The target is acid stress protein IbaG from Escherichia coli.

Target sequence: MENNEIQSVLMNALSLQEVHVSGDGSHFQVIAVGELFDGMSRVKKQQTVYGPLMEYIADNRIHAVSIKAYTPAEWARDRKLNGF

Starting antibody Fv, numbered sequentially along each chain: VH: QVQLVESGGGVVRPGRSLRLSCAASGFTFSSYDMNWVRQAPGKGLEWVAYIKYDGSQKYYRDSVKGRFTISRDDSKNTLYLQMNSLRTEDTAVYYCAREVPLETKGGILWYTMNVWGLGTTVTVSS VL: DIVMTQSPLSLSVTPGEPASISCRSSQSLLDPYGINFIDWYLQKPGHSPQLLIYLGFNRASGVPDRFSGSGSGTEYTLKISRVEAEDVGVYYCMQQYYDDFTFGQGTKLEIK

The predicted pose of the binder on its target:
């Protein structure tokens, strides 16, 4: 599965401001940025992002995925630290 | 070689302060969430505090809120626990632990405390 | 807060025999996608804790296949199919479904 396909799935399923996907076609890292994450627990943020991806994980189009979820305010600080 | 080494423990009277350090080596410290977990003499494990890899989120057990502060200095590869207003019930071995994303059978990488330090002993007594 | 209750708190096992440790949570640790947010740790005498099983059923690297996790929702079991001398120590379950991580009281395993 391609990085831009994962980006499109997440942007279509969730009210996100930004999605950044990196990966090698089987192992992916997702950075999701959205106001919807405000007030969510650590687990809830993860569930919100991996929920739309579960069908692709189940059929092995995604072998492994790691997820980082931010509010826009959190991302503004972390973007500088990660070189965005 | 991944390694966590705690220091800064000691014997202090109630109401005093200590600062614990956890020196990290063998990995990119700035990429990992960190925890403090303690164990009172003859007792079980008790989670104390969490800090996100970028320092943007911190969580504390209720009994230490307002007294303990978790922090990190990525330039020194060091995790800290500032412990103020110490009580006798804070007497324990304090461990630092690194969370890592581990692969699951369901294909999700999930964060788990997989690497633990050796511990440092804090004794609070009159 | 979530309470994690282990049973038994102590057991003594003849080498080569099975052992089973139960962990009950006061709230469900099962999420809508079928993930059980429970981990198991072993603390050997004189050592720091080590991860055995994570997210219910996944063995950590280097953990022998005689260790397995089972259960769902509020009831979980760690099984050791054949206990060896190196398995002595205190076993802890831990929930990570909520922001405040919670350990069980521990189960001390000894060799008979």
């Amino acid at each position: 599965m391609e990085n831009n396909e994962i980006q499109s799935v997440l942007m279509n399923a969730l009210s996100l401001q930004e999605v950044h996907v990196s990966g090698d076609g089987s192992h992916f890292q997702v950075i999701a940025v959205g106001e919807l994450f405000d007030g969510m627990s650590r687990v809830k943020k993860q569930q919100t992002v991996y929920g739309p991806l579960m069908e692709y994980i189940a059929d092995n189009r995604i072998h492994a995925v790691s997820i980082k979820a931010y509010t826009p305010a959190e991302w503004a600080r972390d973007r500088k630290l990660n070189g965005f | 070689q991944v390694q966590l080494v705690e220091s800064g423990g000691g014997v202090v009277r109630p109401g005093r302060s200590l600062r614990l350090s956890c020196a990290a080596s063998g990995f990119t410290f700035s990429s990992y969430d960190m925890n403090w977990v303690r164990q009172a003499p003859g007792k079980g494990l008790e989670w104390v505090a969490y800090i996100k890899y970028d320092g943007s989120q911190k969580y504390y057990r209720d009994s230490v809120k307002g007294r303990f502060t978790i922090s990190r200095d990525d330039s020194k590869n060091t995790l800290y626990l500032q412990m103020n207003s110490l009580r006798t019930e804070d007497t324990a071995v304090y461990y630092c632990a690194r969370e890592v994303p581990l692969e699951t059978k369901g294909g999700i990488l999930w964060y788990t405390m997989n690497v633990w330090g050796l511990g440092t002993t804090v004794t609070v007594s009159s | 807060d979530i309470v994690m209750t282990q049973s038994p708190l102590s057991l003594s096992v003849t080498p080569g025999e099975p052992a089973s440790i139960s962990c009950r949570s006061s709230q469900s640790l099962l999420d809508p996608y079928g993930i059980n947010f429970i981990d198991w740790y072993l603390q050997k005498p004189g050592h720091s804790p080590q991860l055995l099983i994570y997210l219910g059923f996944n063995r950590a690297s280097g953990v022998p296949d005689r260790f397995s996790g089972s259960g769902s929702g509020t009831e979980y079991t760690l099984k050791i199919s054949r206990v060896e001398a190196e398995d002595v120590g205190v076993y802890y379950c831990m929930q990570q479904y909520y922001d405040d991580f919670t350990f069980g009281q521990g189960t001390k395993l000894e060799i008979k």

Every structure and binding outcome described here is a computational prediction, not a measurement.

## Design 1: heavy 107 and 111

Q: What do heavy p.Gly107Tyr and p.Tyr111Asp, both in CDR-H3, do together?

A: The predicted effect is neutral, and the starting design remains the parent, meaning the best design so far. Heavy Tyr107 keeps the glycine's backbone hydrogen bond with target Val65 and adds packing against target His63 and Ala64. Heavy 111 only grazes the target before and after. Nearby, heavy Glu103 loses its hydrogen bond to target His27, so gains and losses may cancel.

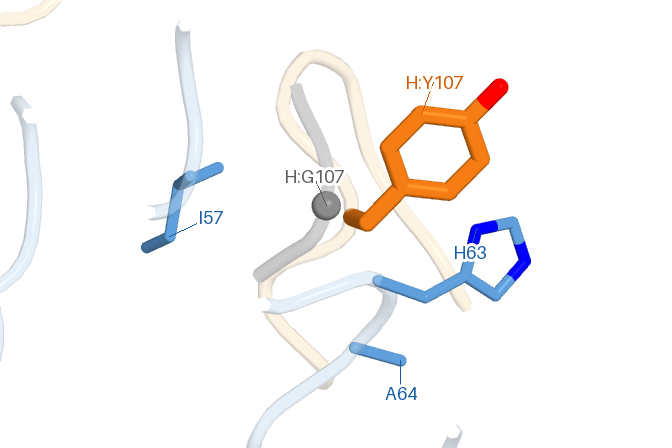
Heavy p.Gly107Tyr, with the old residue in gray, the new side chain in orange and target Ile57, His63 and Ala64 in blue. Throughout, dashed lines are the polar contacts of just the one model drawn; the text goes by what most predictions agree on, which may be fewer bonds.

## Design 2: heavy 56 and 109, light 35

Q: What follows from combining heavy p.Ser56Gln, heavy p.Leu109Ser and light p.Ile35Ala?

A: The modelled interface deteriorates, and the parent stays. In CDR-H3, heavy Ser109 retains the backbone bond to target Val65 and the contact with Ser66, but gives up leucine's packing against Ala64 and Val65. In CDR-L1, light Ala35 hardly reaches target Tyr50, on which the isoleucine rests. Heavy Gln56 in CDR-H2 gains contact with target Arg77. The lost hydrophobic packing probably outweighs that gain, though no single mutation can be blamed.

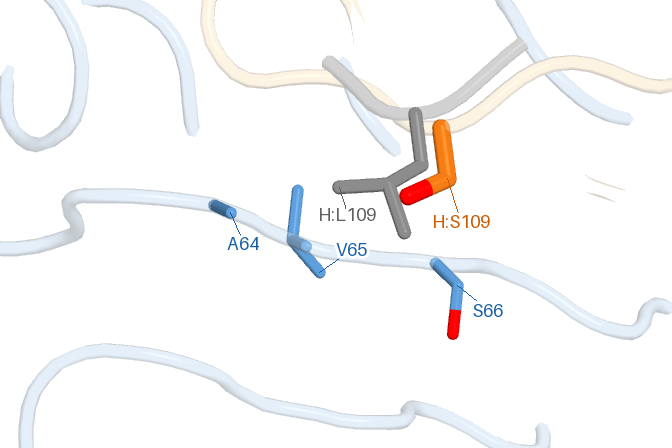
Heavy p.Leu109Ser beside target Ala64, Val65 and Ser66.

## Design 3: heavy 109

Q: How does heavy p.Leu109Phe compare with the parent?

A: It is expected to be a stronger binder and becomes the parent. Phenylalanine preserves leucine's contacts along the target strand from Ala64 to Ser66, including the backbone bond, and also reaches target His27. The flat ring plausibly covers this strand surface more fully, enough to offset a lost hydrogen bond between light Asp99 and the backbone of target Arg42.

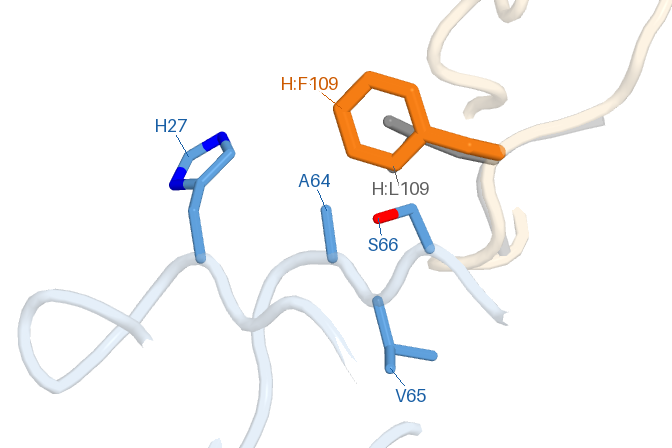
Heavy p.Leu109Phe with target His27, Ala64, Val65 and Ser66.

## Design 4: light 96

Q: What is the effect of light p.Gln96Val in CDR-L3?

A: The predicted effect is positive, and the mutation is carried forward. Glutamine and valine both merely brush target Val43, so the contacts do not explain the result.

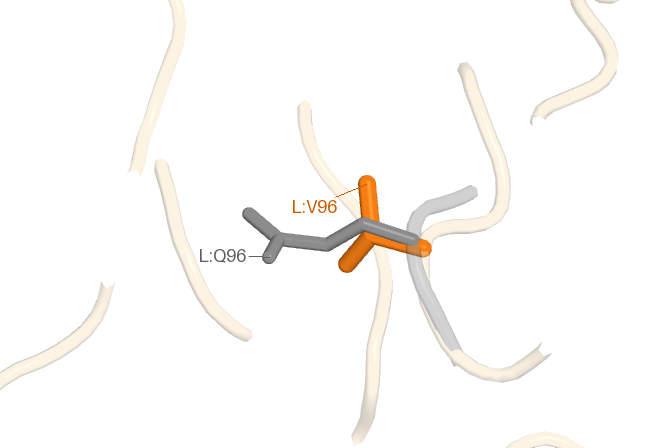
Light p.Gln96Val, with no target residue near enough to be drawn.

## Design 5: light 97

Q: What happens one position along, with light p.Tyr97Asp?

A: This design is expected to be a weaker binder and is set aside. Light Tyr97 lies against target Val43 and hydrogen-bonds to Gln47 on the same helix, whereas the short aspartate scarcely reaches either. A new salt bridge from light Asp99 to target Arg42 apparently does not compensate. The cost could come from the lost contacts, the added charge or both.

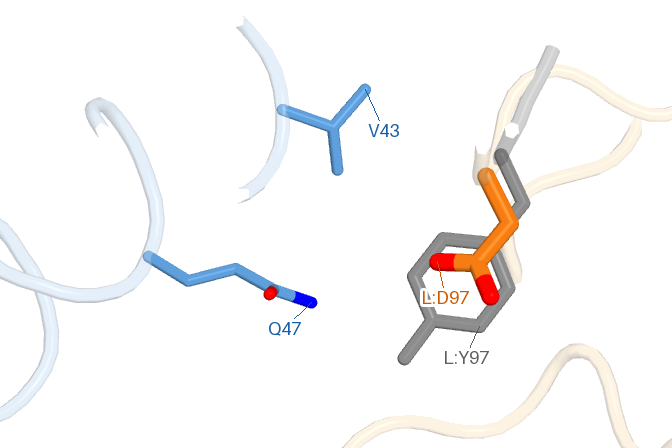
Light p.Tyr97Asp near target Val43 and Gln47.

## Design 6: heavy 54 and 101

Q: How does the pair of heavy p.Asp54Ser and p.Pro101Glu fare?

A: The modelled interface improves slightly, and both mutations enter the parent. In CDR-H2, heavy Asp54 sits close to the similarly charged target Asp78. Serine instead hydrogen-bonds to that aspartate, while its backbone bonds to target Arg77. In CDR-H3, heavy Glu101 forms a hydrogen bond with target Ser66, where proline has no lasting contact. Relief of repulsion and the new bonds could each help, but their shares cannot be separated.

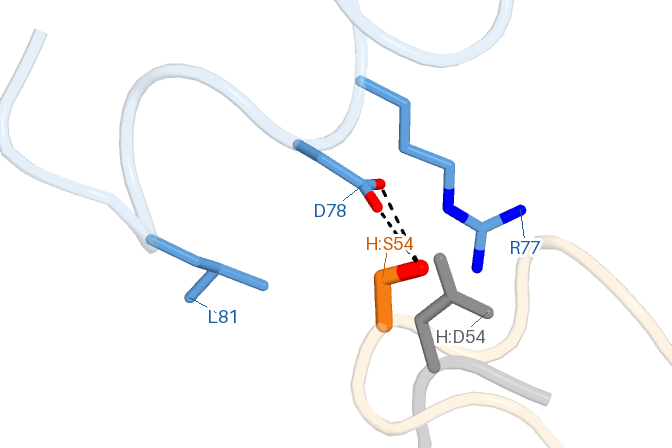
Heavy p.Asp54Ser with target Arg77, Asp78 and Leu81.

## Design 7: heavy 111

Q: What does heavy p.Tyr111Asp do on its own?

A: Predicted binding is about the same, so the parent is retained. In this parent, heavy Tyr111 leans on target Arg42 and Gln46. Aspartate exchanges that packing for a salt bridge with Arg42, seemingly an even trade.

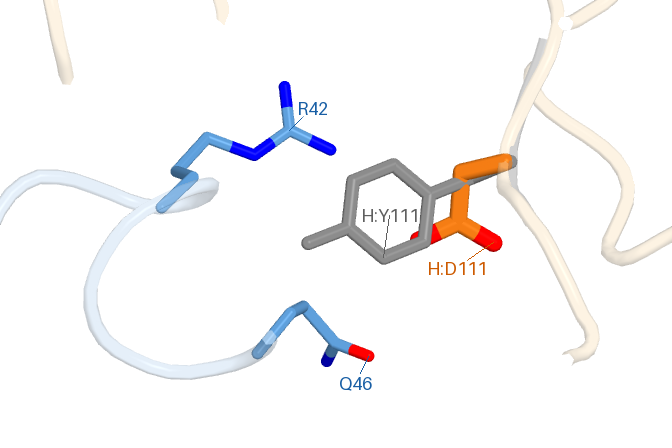
Heavy p.Tyr111Asp beside target Arg42 and Gln46.

## Design 8: heavy 109

Q: What comes of a larger ring, heavy p.Phe109Trp?

A: The predicted effect is negative, and phenylalanine stays. Tryptophan still covers target Ala64 to Ser66 and keeps the backbone bond, but it loses contact with target His27. The hydrogen bond from heavy Glu103 to that histidine also disappears. The bulkier ring probably fits this corner less well, which suggests that shape matters more than size alone.

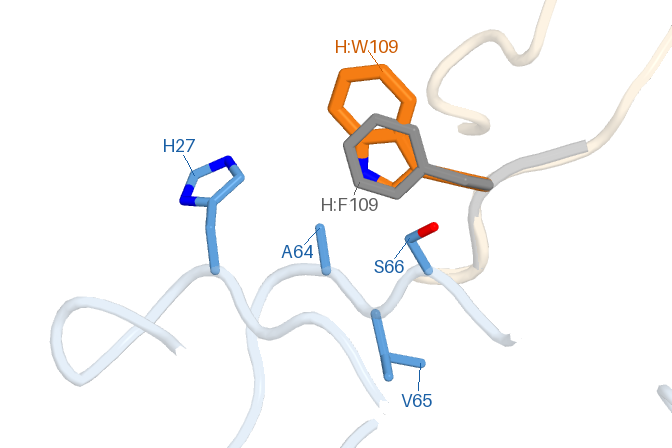
Heavy p.Phe109Trp with target His27, Ala64, Val65 and Ser66.

## Design 9: light 97

Q: How does the parent respond to light p.Tyr97Arg?

A: The predicted effect is neutral, and the mutation is not adopted. Arginine only skims target Val43 and lacks tyrosine's hydrogen bond to target Gln47, while heavy Tyr59 gains contacts with target Ser41 and Lys45. Aspartate gives up the same tyrosine contacts and fares worse, so their loss alone seems not to explain Design 5. Its negative charge or short reach may be the greater problem.

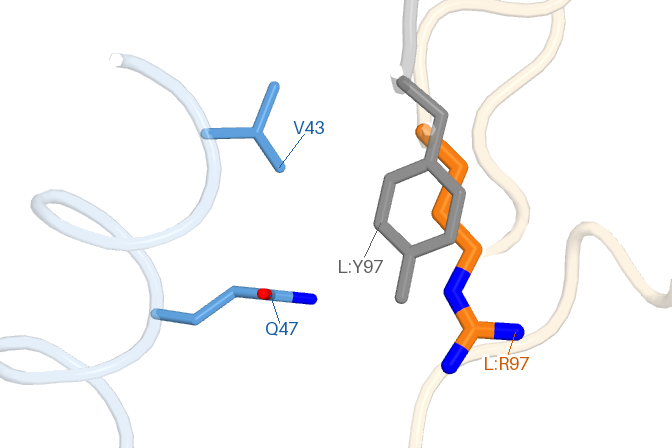
Light p.Tyr97Arg near target Val43 and Gln47.

## Design 10: heavy 54

Q: What results from heavy p.Ser54Tyr?

A: The design is expected to bind about as well as the parent, which keeps its serine. Tyrosine preserves the backbone bond to target Arg77 and loses the hydrogen bond to target Asp78. It instead rests on target Leu81 and bonds to its backbone, while heavy Tyr53 loses contact with that leucine. The position appears to accept uncharged side chains of quite different sizes.

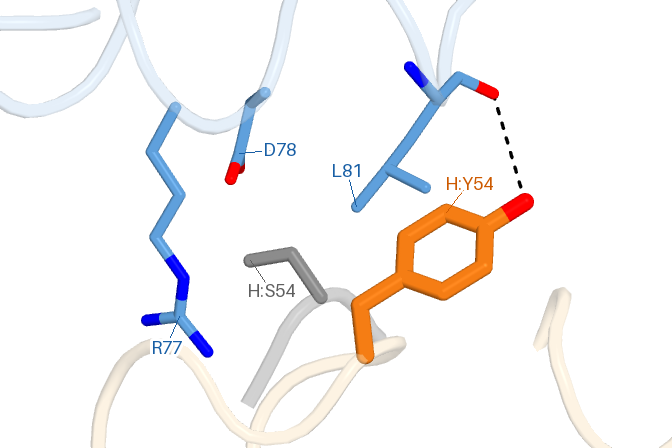
Heavy p.Ser54Tyr with target Arg77, Asp78 and Leu81.

## Design 11: heavy 107

Q: What does heavy p.Gly107Leu do in CDR-H3?

A: The modelled interface deteriorates slightly, and glycine remains. Leucine settles against target Tyr50 and Ile57, but the backbone bond with target Val65 passes from heavy 107 to heavy Gly106. This suggests a shift of the loop that costs a little more than the packing returns. Tyrosine in Design 1 leaves that bond in place, consistent with its being tolerated.

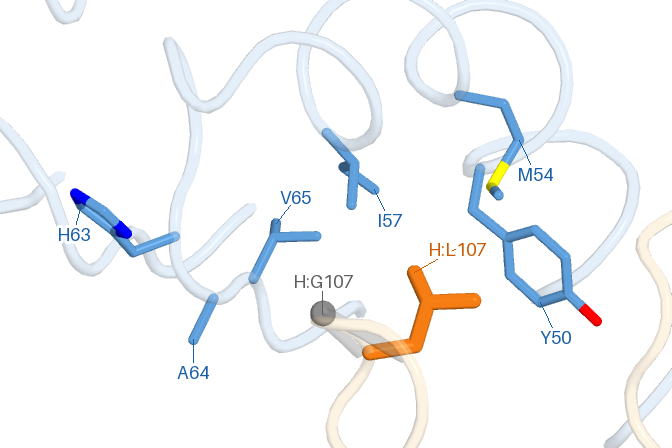
Heavy p.Gly107Leu among target Tyr50, Met54, Ile57, His63, Ala64 and Val65.

## Design 12: heavy 57 and light 37

Q: What is the outcome of heavy p.Gln57His with light p.Phe37Tyr?

A: The result is expected to be a weaker binder, so neither mutation is kept. In CDR-H2, histidine touches and hydrogen-bonds to target Glu74 just as glutamine does. In CDR-L1, tyrosine meets target Val43 just as phenylalanine does. Other contacts come and go, including a loss of packing between heavy Tyr59 and target Arg42, but they offer no clear explanation.

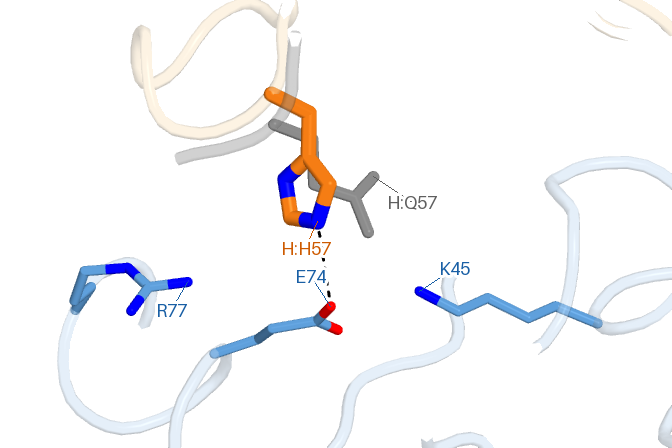
Heavy p.Gln57His with target Lys45, Glu74 and Arg77.

## Design 13: heavy 57, 106 and 111

Q: How do heavy p.Gln57Glu, p.Gly106Gln and p.Tyr111Asp perform together?

A: The predicted effect is slightly positive, and this design becomes the parent. Heavy Glu57 gains a salt bridge with target Lys45, although it loses the hydrogen bond to target Glu74 and brings a like charge near it. Heavy Asp111 again trades packing for a salt bridge with target Arg42. Heavy 106 makes only glancing contact with target Ile57 as either residue. Since heavy p.Tyr111Asp alone is neutral, the gain may come from the other mutations or from the combination.

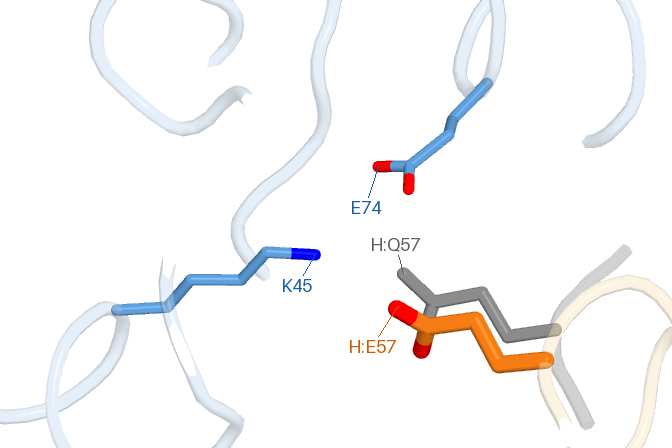
Heavy p.Gln57Glu near target Lys45 and Glu74.

## Design 14: heavy 54 and 109

Q: What happens with heavy p.Ser54Asp and p.Phe109Ser?

A: The modelled interface deteriorates, and the parent stands. Heavy Ser54 only grazes target Asp78 in this parent. Aspartate gains a salt bridge with target Arg77 but puts negative charge beside Asp78 again. Heavy Ser109 keeps the backbone bond and the contact with target Ser66, yet loses the ring's packing against target His27, Ala64 and Val65. Either mutation could contribute, in line with Designs 2 and 6.

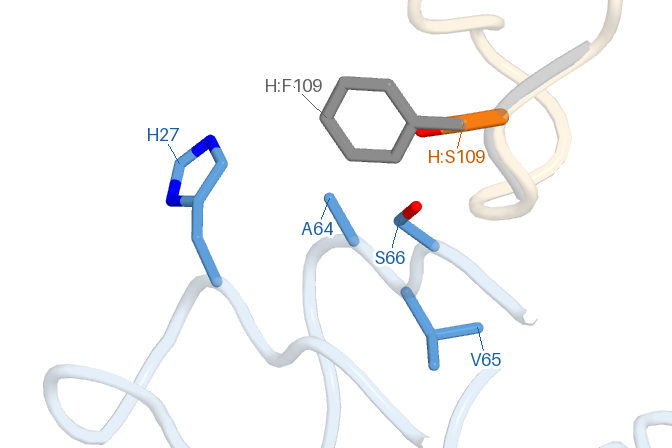
Heavy p.Phe109Ser with target His27, Ala64, Val65 and Ser66.

## The final design

Design 13 is the best overall. It carries heavy p.Asp54Ser, p.Gln57Glu, p.Pro101Glu, p.Gly106Gln, p.Leu109Phe and p.Tyr111Asp, together with light p.Gln96Val. It is expected to be a far stronger binder than the starting design, and its interface is predicted with confidence.

Final sequence: VH: QVQLVESGGGVVRPGRSLRLSCAASGFTFSSYDMNWVRQAPGKGLEWVAYIKYSGSEKYYRDSVKGRFTISRDDSKNTLYLQMNSLRTEDTAVYYCAREVELETKQGIFWDTMNVWGLGTTVTVSS VL: DIVMTQSPLSLSVTPGEPASISCRSSQSLLDPYGINFIDWYLQKPGHSPQLLIYLGFNRASGVPDRFSGSGSGTEYTLKISRVEAEDVGVYYCMQVYYDDFTFGQGTKLEIK

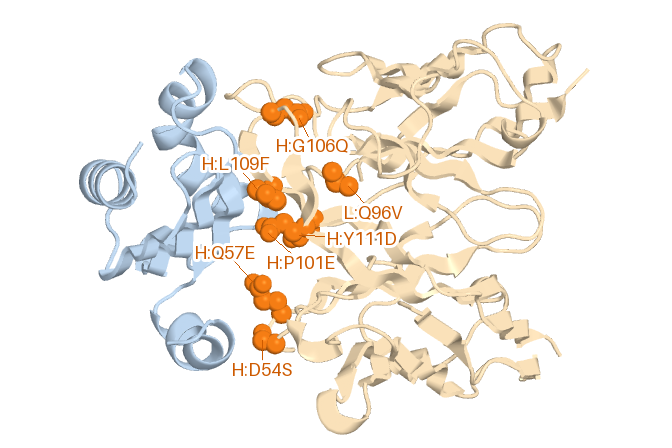
The whole final complex, with the target in pale blue, the binder in pale orange and side chains that differ from the start as orange spheres.

## What IbaG wants from a binder

Along the target strand from Ala64 to Ser66, the predictions favor a loop that pairs its backbone with Val65 through heavy 107 and 109. Glycine suits heavy 107, and phenylalanine is the best residue tried at heavy 109, where it also reaches target His27. Heavy Glu101 and Glu103 supply hydrogen bonds around this patch.

On the target's helices, the favored design meets Arg42 with the acidic heavy Asp33, Glu99 and Asp111, although tyrosine serves about equally at 111. Heavy Glu57 pairs with target Lys45. Aromatic and aliphatic side chains cover target Val43, Tyr50 and Met54, namely heavy Ile108 and Trp110 and light Tyr33, Ile35, Phe37 and Tyr97, while light Asp31 hydrogen-bonds to target Gln47 and Tyr50. Near target Asp78, the predictions lean toward uncharged hydrogen-bonding residues, such as heavy Tyr53 and serine or tyrosine at heavy 54. They also prefer valine to glutamine at light 96, for no evident reason.

The predictions argue against tryptophan at heavy 109, aspartate at light 97 and, mildly, leucine at heavy 107. On the weaker evidence of combined mutations, they also discourage serine at heavy 109, alanine at light 35, aspartate at heavy 54, and heavy His57 paired with light Tyr37.